Biochemist: How does a binder grip a helix whose exposed hydrophobic side chains lie among a serine and several charged residues? That is the problem posed by this nucleotidyltransferase domain-containing protein from Cytophagales.

The target sequence is: MQTLHFDAQGHLVPYDLIATDWESFVETFGWNDHRLELIELLHSLLNDINKLSIRSLTLWIDGSFVTKKEKPNDLDVVFVLPKIIHHQFEKDLRLLKNQFARLDVYFVRMIDERERDHFLYVSDRAEWLFQFTMTKPDRVTRRKFPKGFIQITWNNESTLKLT

The starting minibinder is: SFKELGEIIVDFHKEYYDRIVDVEDIDDIREELFGMVDDKVEEIAEEFPDVAEDAKERFYNVLRGRIRKFKKAQ

Predicted complex (target, then binder):
């Protein structure tokens, strides 16, 4: 189990995609009732997505939630799903996104490296990586700062245990 | 191999991100940015000709979207 580390500005280090597990994520970022409420919403969304019989799920978690900010407004999440699964459940996934408005939900289609169009997934991943490893510019100073963000992966053999 | 193509893709995304990150007006470098796409697509076409047209379409769409987002943020 990896211990998560922060810089002096409260941003995850290294400034990259950081793999961890659900328990470490909750322990690290669930330190007050506000944060636990958002985590509970994410847990509910994960349970609903799991009902779609998806055997493997990768989640990227970004934004101020994965910093030391006391009361982040929302929780930014990207679900990385196999192309076939995303296509099959596109309507259901859109409805779930709409049901969880406090979560900023996005989807990335994962395409196997042996497929001809795999580069589309590589391109999507690179775009999100470069966006997620920098803060938005400060409104007054215009400064941007590096930060890391979180990856959690499950297979369908595991049940999330928050409750 | 598709692993090698993936490395080319990541390198291109880094190149255009580095070019855009501190620019004040994206219209000042618009022609340069699309030239970067054309050069990268030519590189891809030499080893991966079957992918080159799809890569061009992807990269143009990425740049158009980034330009649109830049202008909305103004």
């Amino acid at each position: 189990m990896q211990t998560l580390h922060f810089d002096a500005q409260g941003h995850l280090v290294p400034y990259d995609l950081i793999a961890t597990d659900w328990e470490s994520f909750v322990e690290t970022f669930g330190w007050n009732d506000h944060r636990l409420e958002l985590i509970e919403l994410l847990h509910s969304l994960l349970n609903d997505i799991n009902k779609l019989s998806i055997r493997s799920l990768t989640l990227w978690i970004d934004g101020s939630f994965v910093t030391k900010k006391e009361k982040p407004n929302d929780l930014d999440v990207v679900f990385v799903l196999p192309k076939i699964i995303h296509h099959q459940f596109e309507k259901d996934l859109r409805l779930l996104k709409n049901q969880f408005a406090r979560l900023d939900v996005y989807f990335v289609r994962m395409i196997d490296e042996r497929e001809r169009d795999h580069f589309l997934y590589v391109s999507d991943r690179a775009e999100w990586l470069f966006q997620f490893t920098m803060t938005k510019p400060d409104r007054v100073t215009r400064r941007k700062f590096p930060k890391g963000f979180i990856q959690i992966t499950w297979n369908n053999e595991s049940t999330l245990k928050l409750t | 191999s598709f692993k090698e193509l993936g490395e080319i893709i990541v390198d291109f995304h880094k190149e255009y991100y580095d070019r855009i990150v501190d620019v004040e007006d994206i219209d000042d470098i618009r022609e340069e940015l699309f030239g970067m796409v054309d050069d990268k697509v030519e590189e891809i076409a030499e080893e991966f000709p079957d992918v080159a047209e799809d890569a061009k379409e992807r990269f143009y769409n990425v740049l158009r979207g980034r330009i649109r987002k830049f202008k909305k943020a103004q």

Structural biologist: It has to cover the greasy surface while finding partners for the polar groups it buries. All structures and binding changes here are computed, not measured in the lab. The binder has 74 residues, so every number above 100 belongs to the target. Each variant is made from, and compared with, the best design so far, called the reference.

Biochemist: What does L5Y/R58T do to the starting design?

Structural biologist: It is predicted to bind much worse. In the reference, Leu5 in helix 1 rests on Phe119, while Arg58 in helix 3 lies against Leu120, hydrogen-bonds to Ser123 and forms a salt bridge with Asp124. Threonine is probably too short for that, but the variant cannot be placed reliably, and either substitution could be responsible.

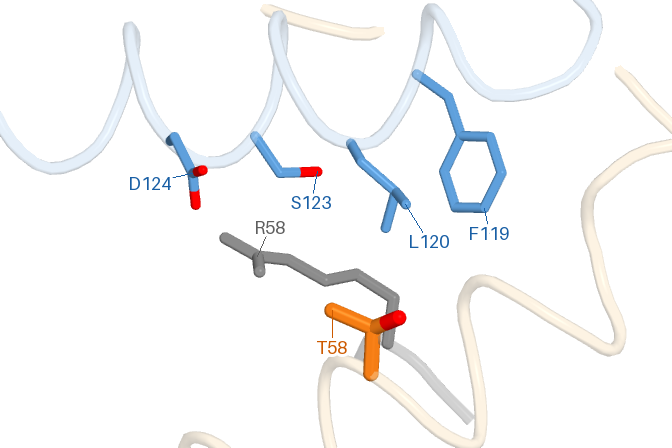
R58T near target Phe119, Leu120, Ser123 and Asp124, with the old side chain gray, the new one orange and target residues blue. Throughout, dashed lines are the polar contacts of just the one model drawn; the text goes by what most predictions agree on, which may be fewer bonds.

Biochemist: And H13N/R58M?

Structural biologist: Predicted affinity is far lower, with no dependable binding geometry. His13 in helix 1 normally hydrogen-bonds to Ser123 and touches Ala126 and Phe130. Replacing both of the serine's partners at once may undermine the middle of the interface.

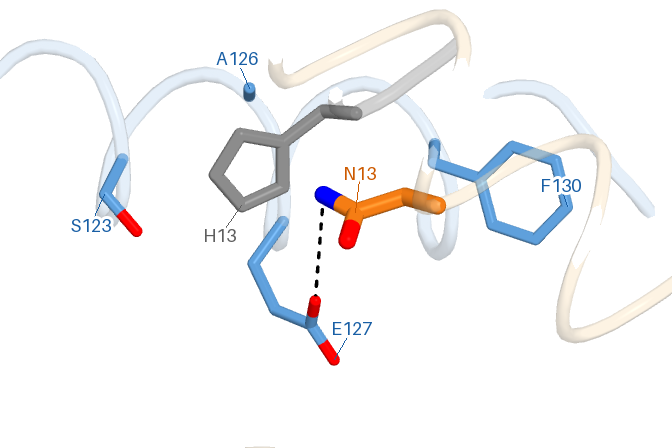
H13N with target Ser123, Ala126, Glu127 and Phe130.

Biochemist: What about V51A alone?

Structural biologist: That is predicted to be harmful. Both valine and alanine at this helix 3 position touch Phe119, but alanine, with two fewer methyl groups, presumably covers less of the ring.

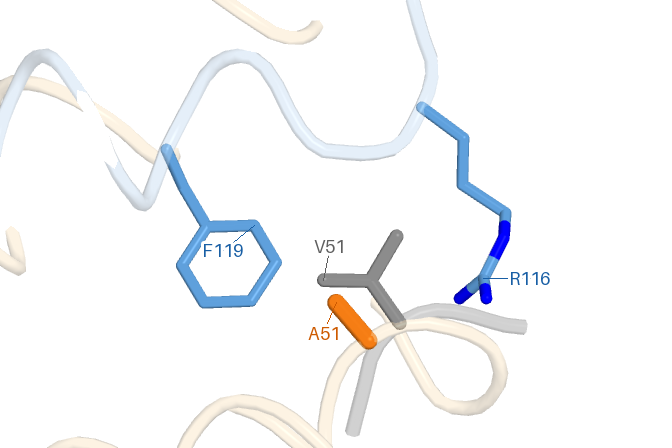
V51A beside target Arg116 and Phe119.

Biochemist: How does L5F fare?

Structural biologist: It is predicted to bind worse. Leu5 fits against Phe119, whereas the variant has no trustworthy placement. A rigid aromatic ring may be too bulky here, though that is only an inference.

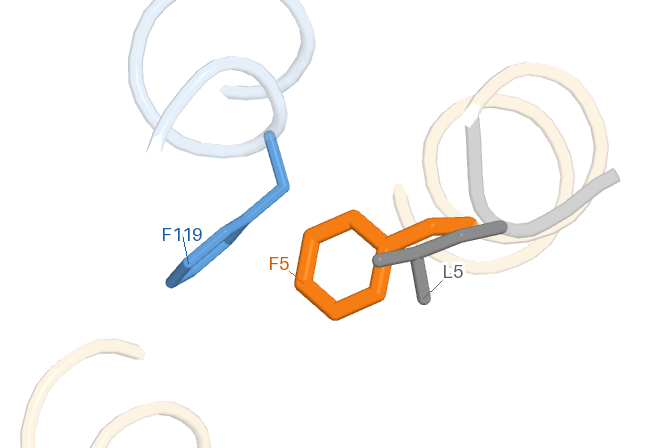
L5F near target Phe119, with the variant laid onto the earlier design's pose.

Biochemist: What happens with R66H?

Structural biologist: Predicted affinity is higher, and this variant becomes the reference. Arg66 in helix 3 forms a salt bridge with Glu127, and His66 makes a hydrogen bond to it instead. A shorter side chain with fewer rotatable bonds may be less costly to hold in place.

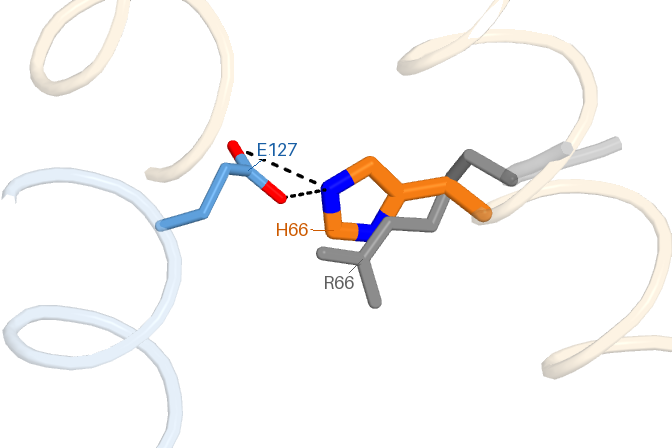
R66H with target Glu127.

Biochemist: And R58Q/V62A?

Structural biologist: The pair is predicted to be damaging. Gln58 keeps the contacts with Leu120 and Ser123, but the Asp124 salt bridge becomes a hydrogen bond. One turn along helix 3, Val62 leans on Glu127, which alanine hardly reaches, and His13 also loses a hydrogen bond to Glu127. The two substitutions' effects cannot be separated.

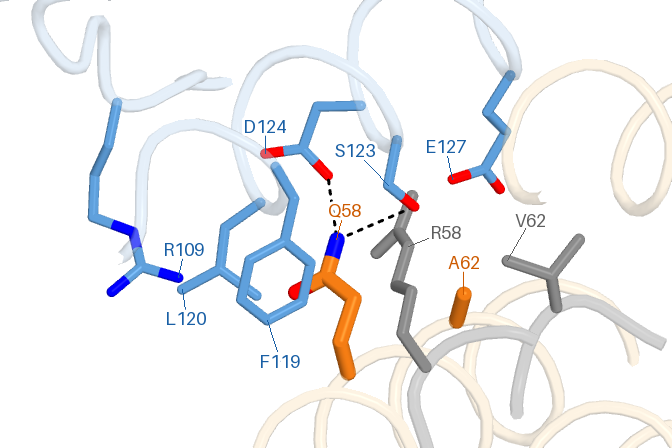
R58Q/V62A with target residues including Leu120, Ser123, Asp124 and Glu127.

Biochemist: What comes of D54L/H66K?

Structural biologist: Predicted affinity is lower. In helix 3, Leu54 exchanges aspartate's salt bridge with Arg116 for packing against Phe119 and Leu120. Lys66 restores a salt bridge to Glu127. This fits a preference for histidine over long cations at position 66, although the lost Arg116 pairing could matter too.

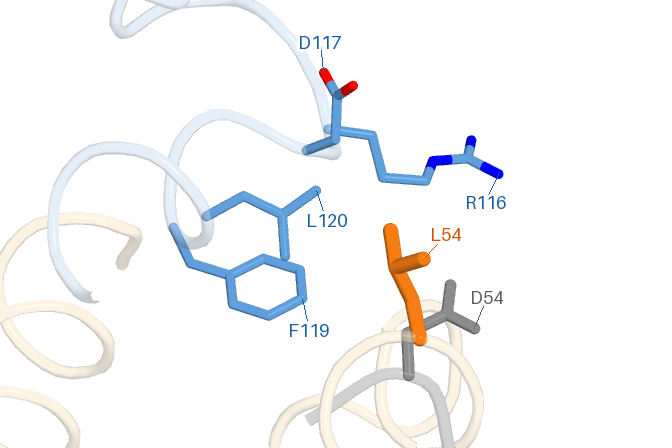
D54L among target Arg116, Asp117, Phe119 and Leu120.

Biochemist: How about Y17F/R58H?

Structural biologist: It is predicted to bind better, so both substitutions carry forward. Phe17 in helix 1 stays against Phe130 without tyrosine's hydroxyl. His58 retains the Leu120 packing and Ser123 hydrogen bond but gives up the Asp124 salt bridge, which therefore seems dispensable. Val10 also comes to rest on Phe130. Neither substitution can take sole credit.

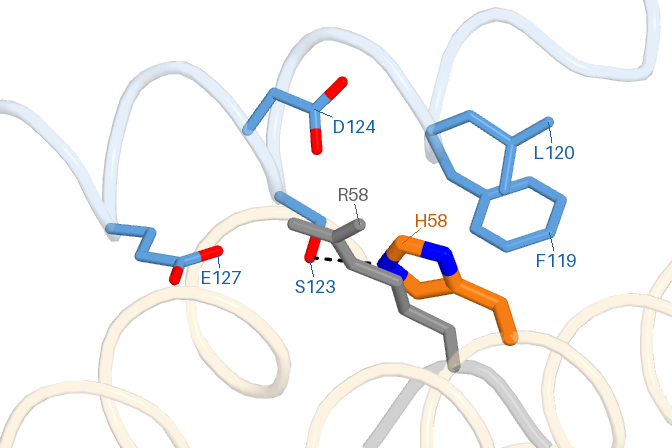
R58H with target Phe119, Leu120, Ser123, Asp124 and Glu127.

Biochemist: What does I9V/K69Q/F70H do?

Structural biologist: Together they are predicted to be advantageous, giving a new reference. Val9 in helix 1 keeps isoleucine's contacts with Val122 and Ser123 but loses Phe119 in this model. In helix 3, Lys69 only grazes Glu127, and Gln69, Phe70 and His70 make no lasting contact. Elsewhere, Phe2 gains a backbone hydrogen bond with Glu113 and packing against Arg114 and Glu115, so the binder may sit differently.

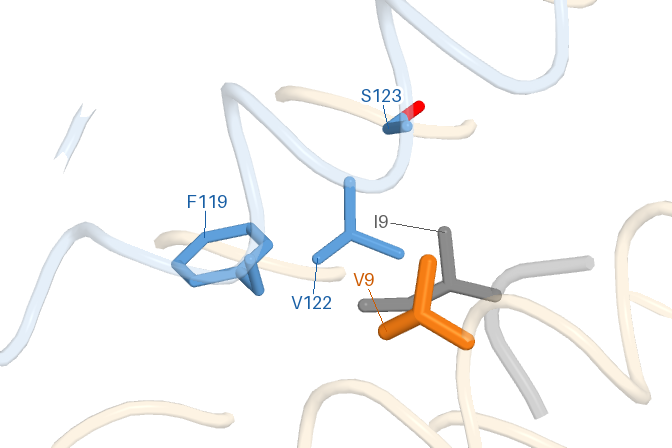
I9V beside target Phe119, Val122 and Ser123.

Biochemist: And F2Y/D50E/D54Q?

Structural biologist: That combination is predicted to be tolerated, without a gain, so the reference stays. Tyr2, in the opening loop, preserves the backbone bond to Glu113. In helix 3, Asp50's backbone hydrogen bond and Asp54's salt bridge, both with Arg116, disappear, while Gln54 meets Phe119. Those polar links appear minor or replaceable.

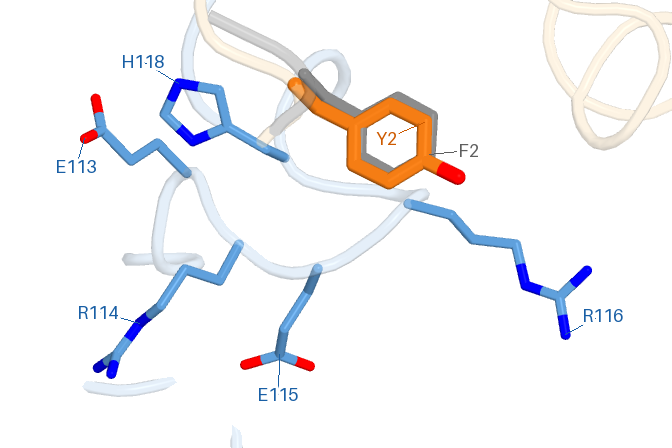
F2Y near target Glu113, Arg114, Glu115, Arg116 and His118.

Biochemist: What about D18E/I20V?

Structural biologist: Predicted affinity is about the same, and the pair is not kept. Neither helix 1 position engages the target steadily, before or after. A few contacts shift elsewhere, with no apparent net effect.

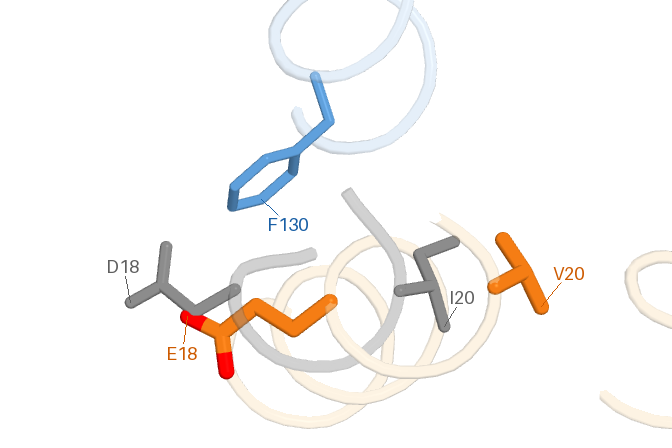
D18E/I20V with target Phe130.

Biochemist: And K56R?

Structural biologist: It is predicted to be harmless but no better, leaving the reference unchanged. One positive side chain replaces another in helix 3, and neither holds on to the target.

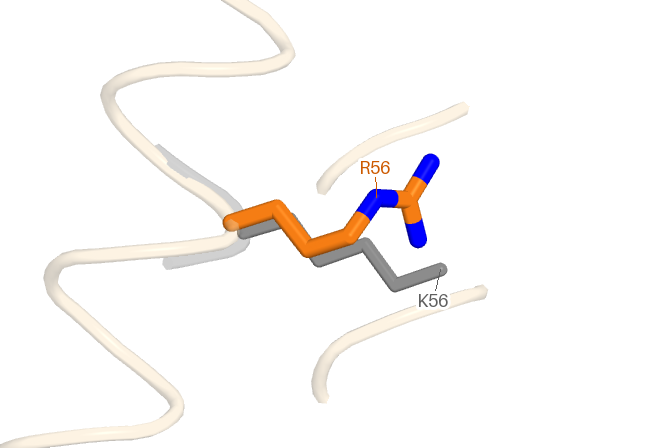
K56R, with no target residue close enough to draw.

Biochemist: How does F59M turn out?

Structural biologist: It is predicted to bind worse. Phe59 in helix 3 merely brushes Ser123, and methionine makes no stable contact. Yet Val9 loses Val122 and Val51 loses Phe119, suggesting that the ring supports the binder's own helix packing and so positions other residues.

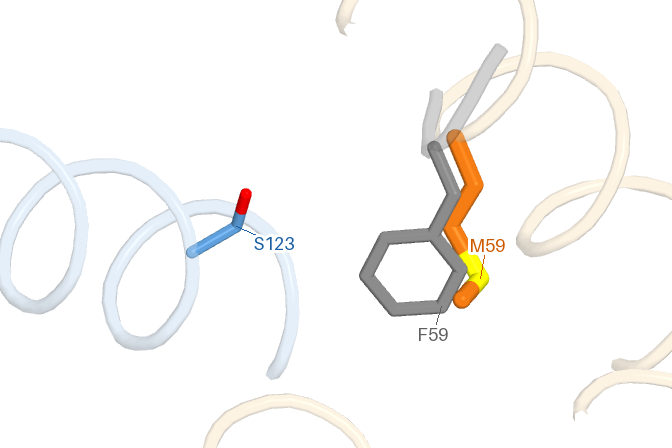
F59M near target Ser123.

Biochemist: What of F2L/V9M/V51S?

Structural biologist: This is predicted to be very damaging. Of phenylalanine's contacts, Leu2 keeps only Arg116, and Met9 trades Val122 for Phe119. Ser51 still touches Phe119, but puts a small polar group against a hydrophobic ring. That echoes V51A, though all three substitutions may contribute.

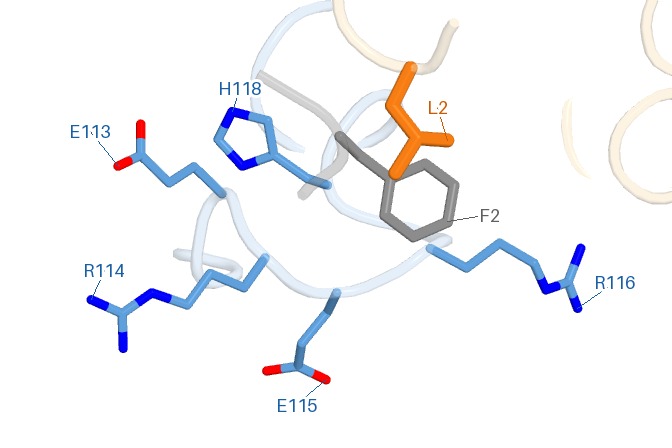
F2L with target Glu113, Arg114, Glu115, Arg116 and His118.

Biochemist: And F2K/V21E?

Structural biologist: The pair is predicted to be helpful and joins the reference. Lys2 gives up phenylalanine's contacts from Glu113 through Arg116, while Glu21 in helix 1, like valine, scarcely reaches Lys144. Val10 regains Phe130, and His13 gains a hydrogen bond to Ser123's backbone while losing one to Glu127. Charged residues may suit these peripheral positions, but the contacts do not clearly explain the gain.

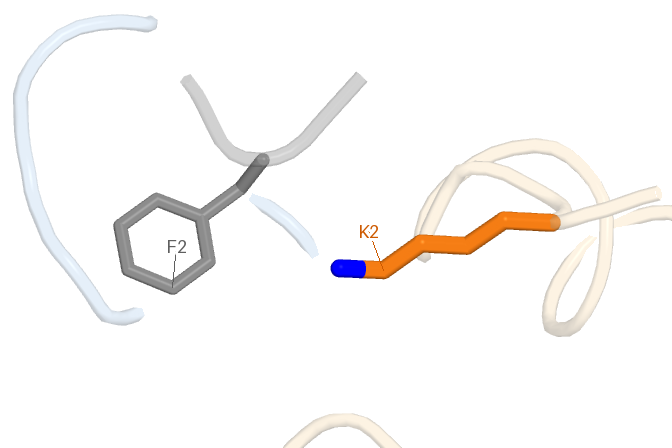
F2K, with the old binder laid onto the new pose and no target residue close enough to draw.

Biochemist: What does H13L do?

Structural biologist: Predicted affinity is lower. Leucine still touches Ser123 and Phe130, but loses Ala126, Glu127 and the hydrogen bonds to the serine's side chain and backbone. Histidine probably suits this spot because its ring both packs and hydrogen-bonds.

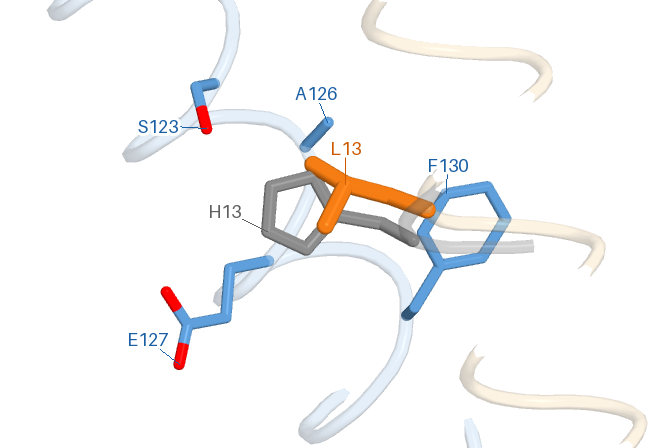
H13L among target Ser123, Ala126, Glu127 and Phe130.

Biochemist: How about V10Y/V51M/H58W?

Structural biologist: It is predicted to bind far worse. In the reference, Val10 meets Phe130, Val51 meets Arg116 and Phe119, and His58 meets Leu120 and Ser123. Enlarging all three may crowd the interface, but no reliable complex emerges to show where.

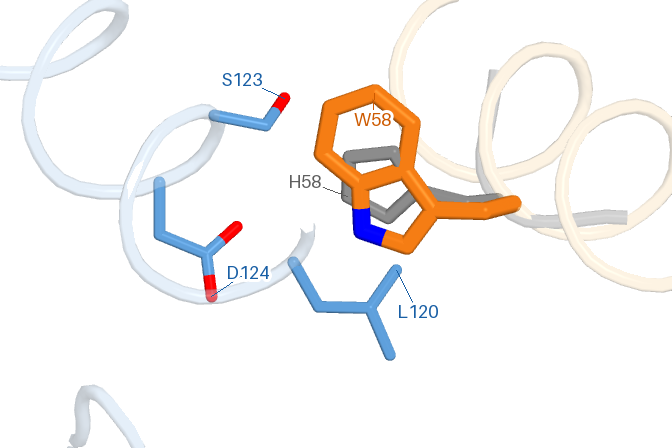
H58W near target Leu120, Ser123 and Asp124, with the variant laid onto the earlier design's pose.

Biochemist: And E24L?

Structural biologist: Predicted binding is essentially unchanged, so Glu24 stays. In this binder loop, leucine settles against Arg142, which glutamate only skims. Extra packing at the rim apparently adds little.

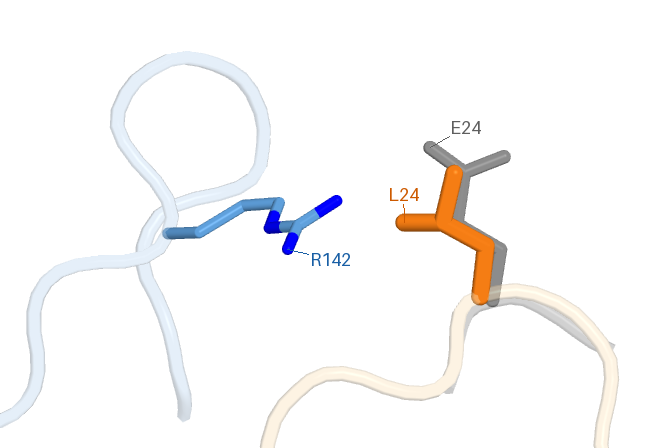
E24L beside target Arg142.

Biochemist: Which design is best overall?

Structural biologist: The one carrying F2K/I9V/Y17F/V21E/R58H/R66H/K69Q/F70H. It is predicted to bind far better than the start, and its interface is modelled with confidence.

Its sequence is: SKKELGEIVVDFHKEYFDRIEDVEDIDDIREELFGMVDDKVEEIAEEFPDVAEDAKEHFYNVLRGHIRQHKKAQ

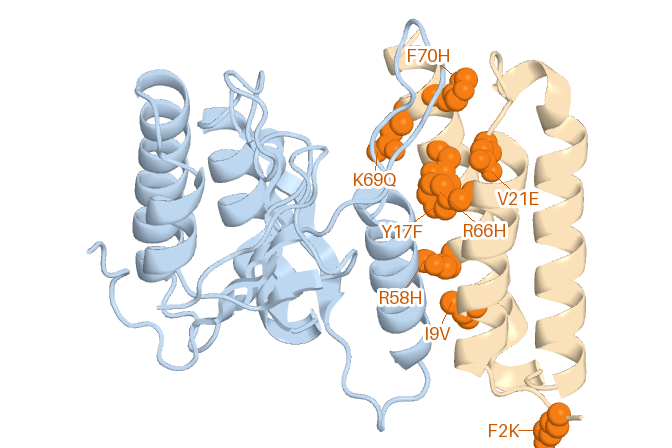
The final complex, with the target pale blue, the binder pale orange and side chains that differ from the start as orange spheres.

Biochemist: So what does this target want from a binder?

Structural biologist: The predictions favor a compact polar centre with hydrophobic packing on either side. His13 and His58 hydrogen-bond to the target's Ser123, and His66 to its Glu127. Single substitutions support histidine at positions 13 and 66, whereas His58 arrives as part of a pair. Modest aliphatic side chains, Leu5, Val9, Val51 and Ala55, surround Phe119 in the final model. Val10, Lys14 and Phe17 cover Phe130, and Phe59 seems to brace the binder from within.

The predictions argue against shrinking Val51, putting an aromatic ring at position 5, removing His13's hydrogen bonds, swapping Phe59 for methionine or enlarging several interface residues together. Salt bridges to Arg116, Asp124 and Glu127 appear optional, and a close fit along the target helix seems to count for more.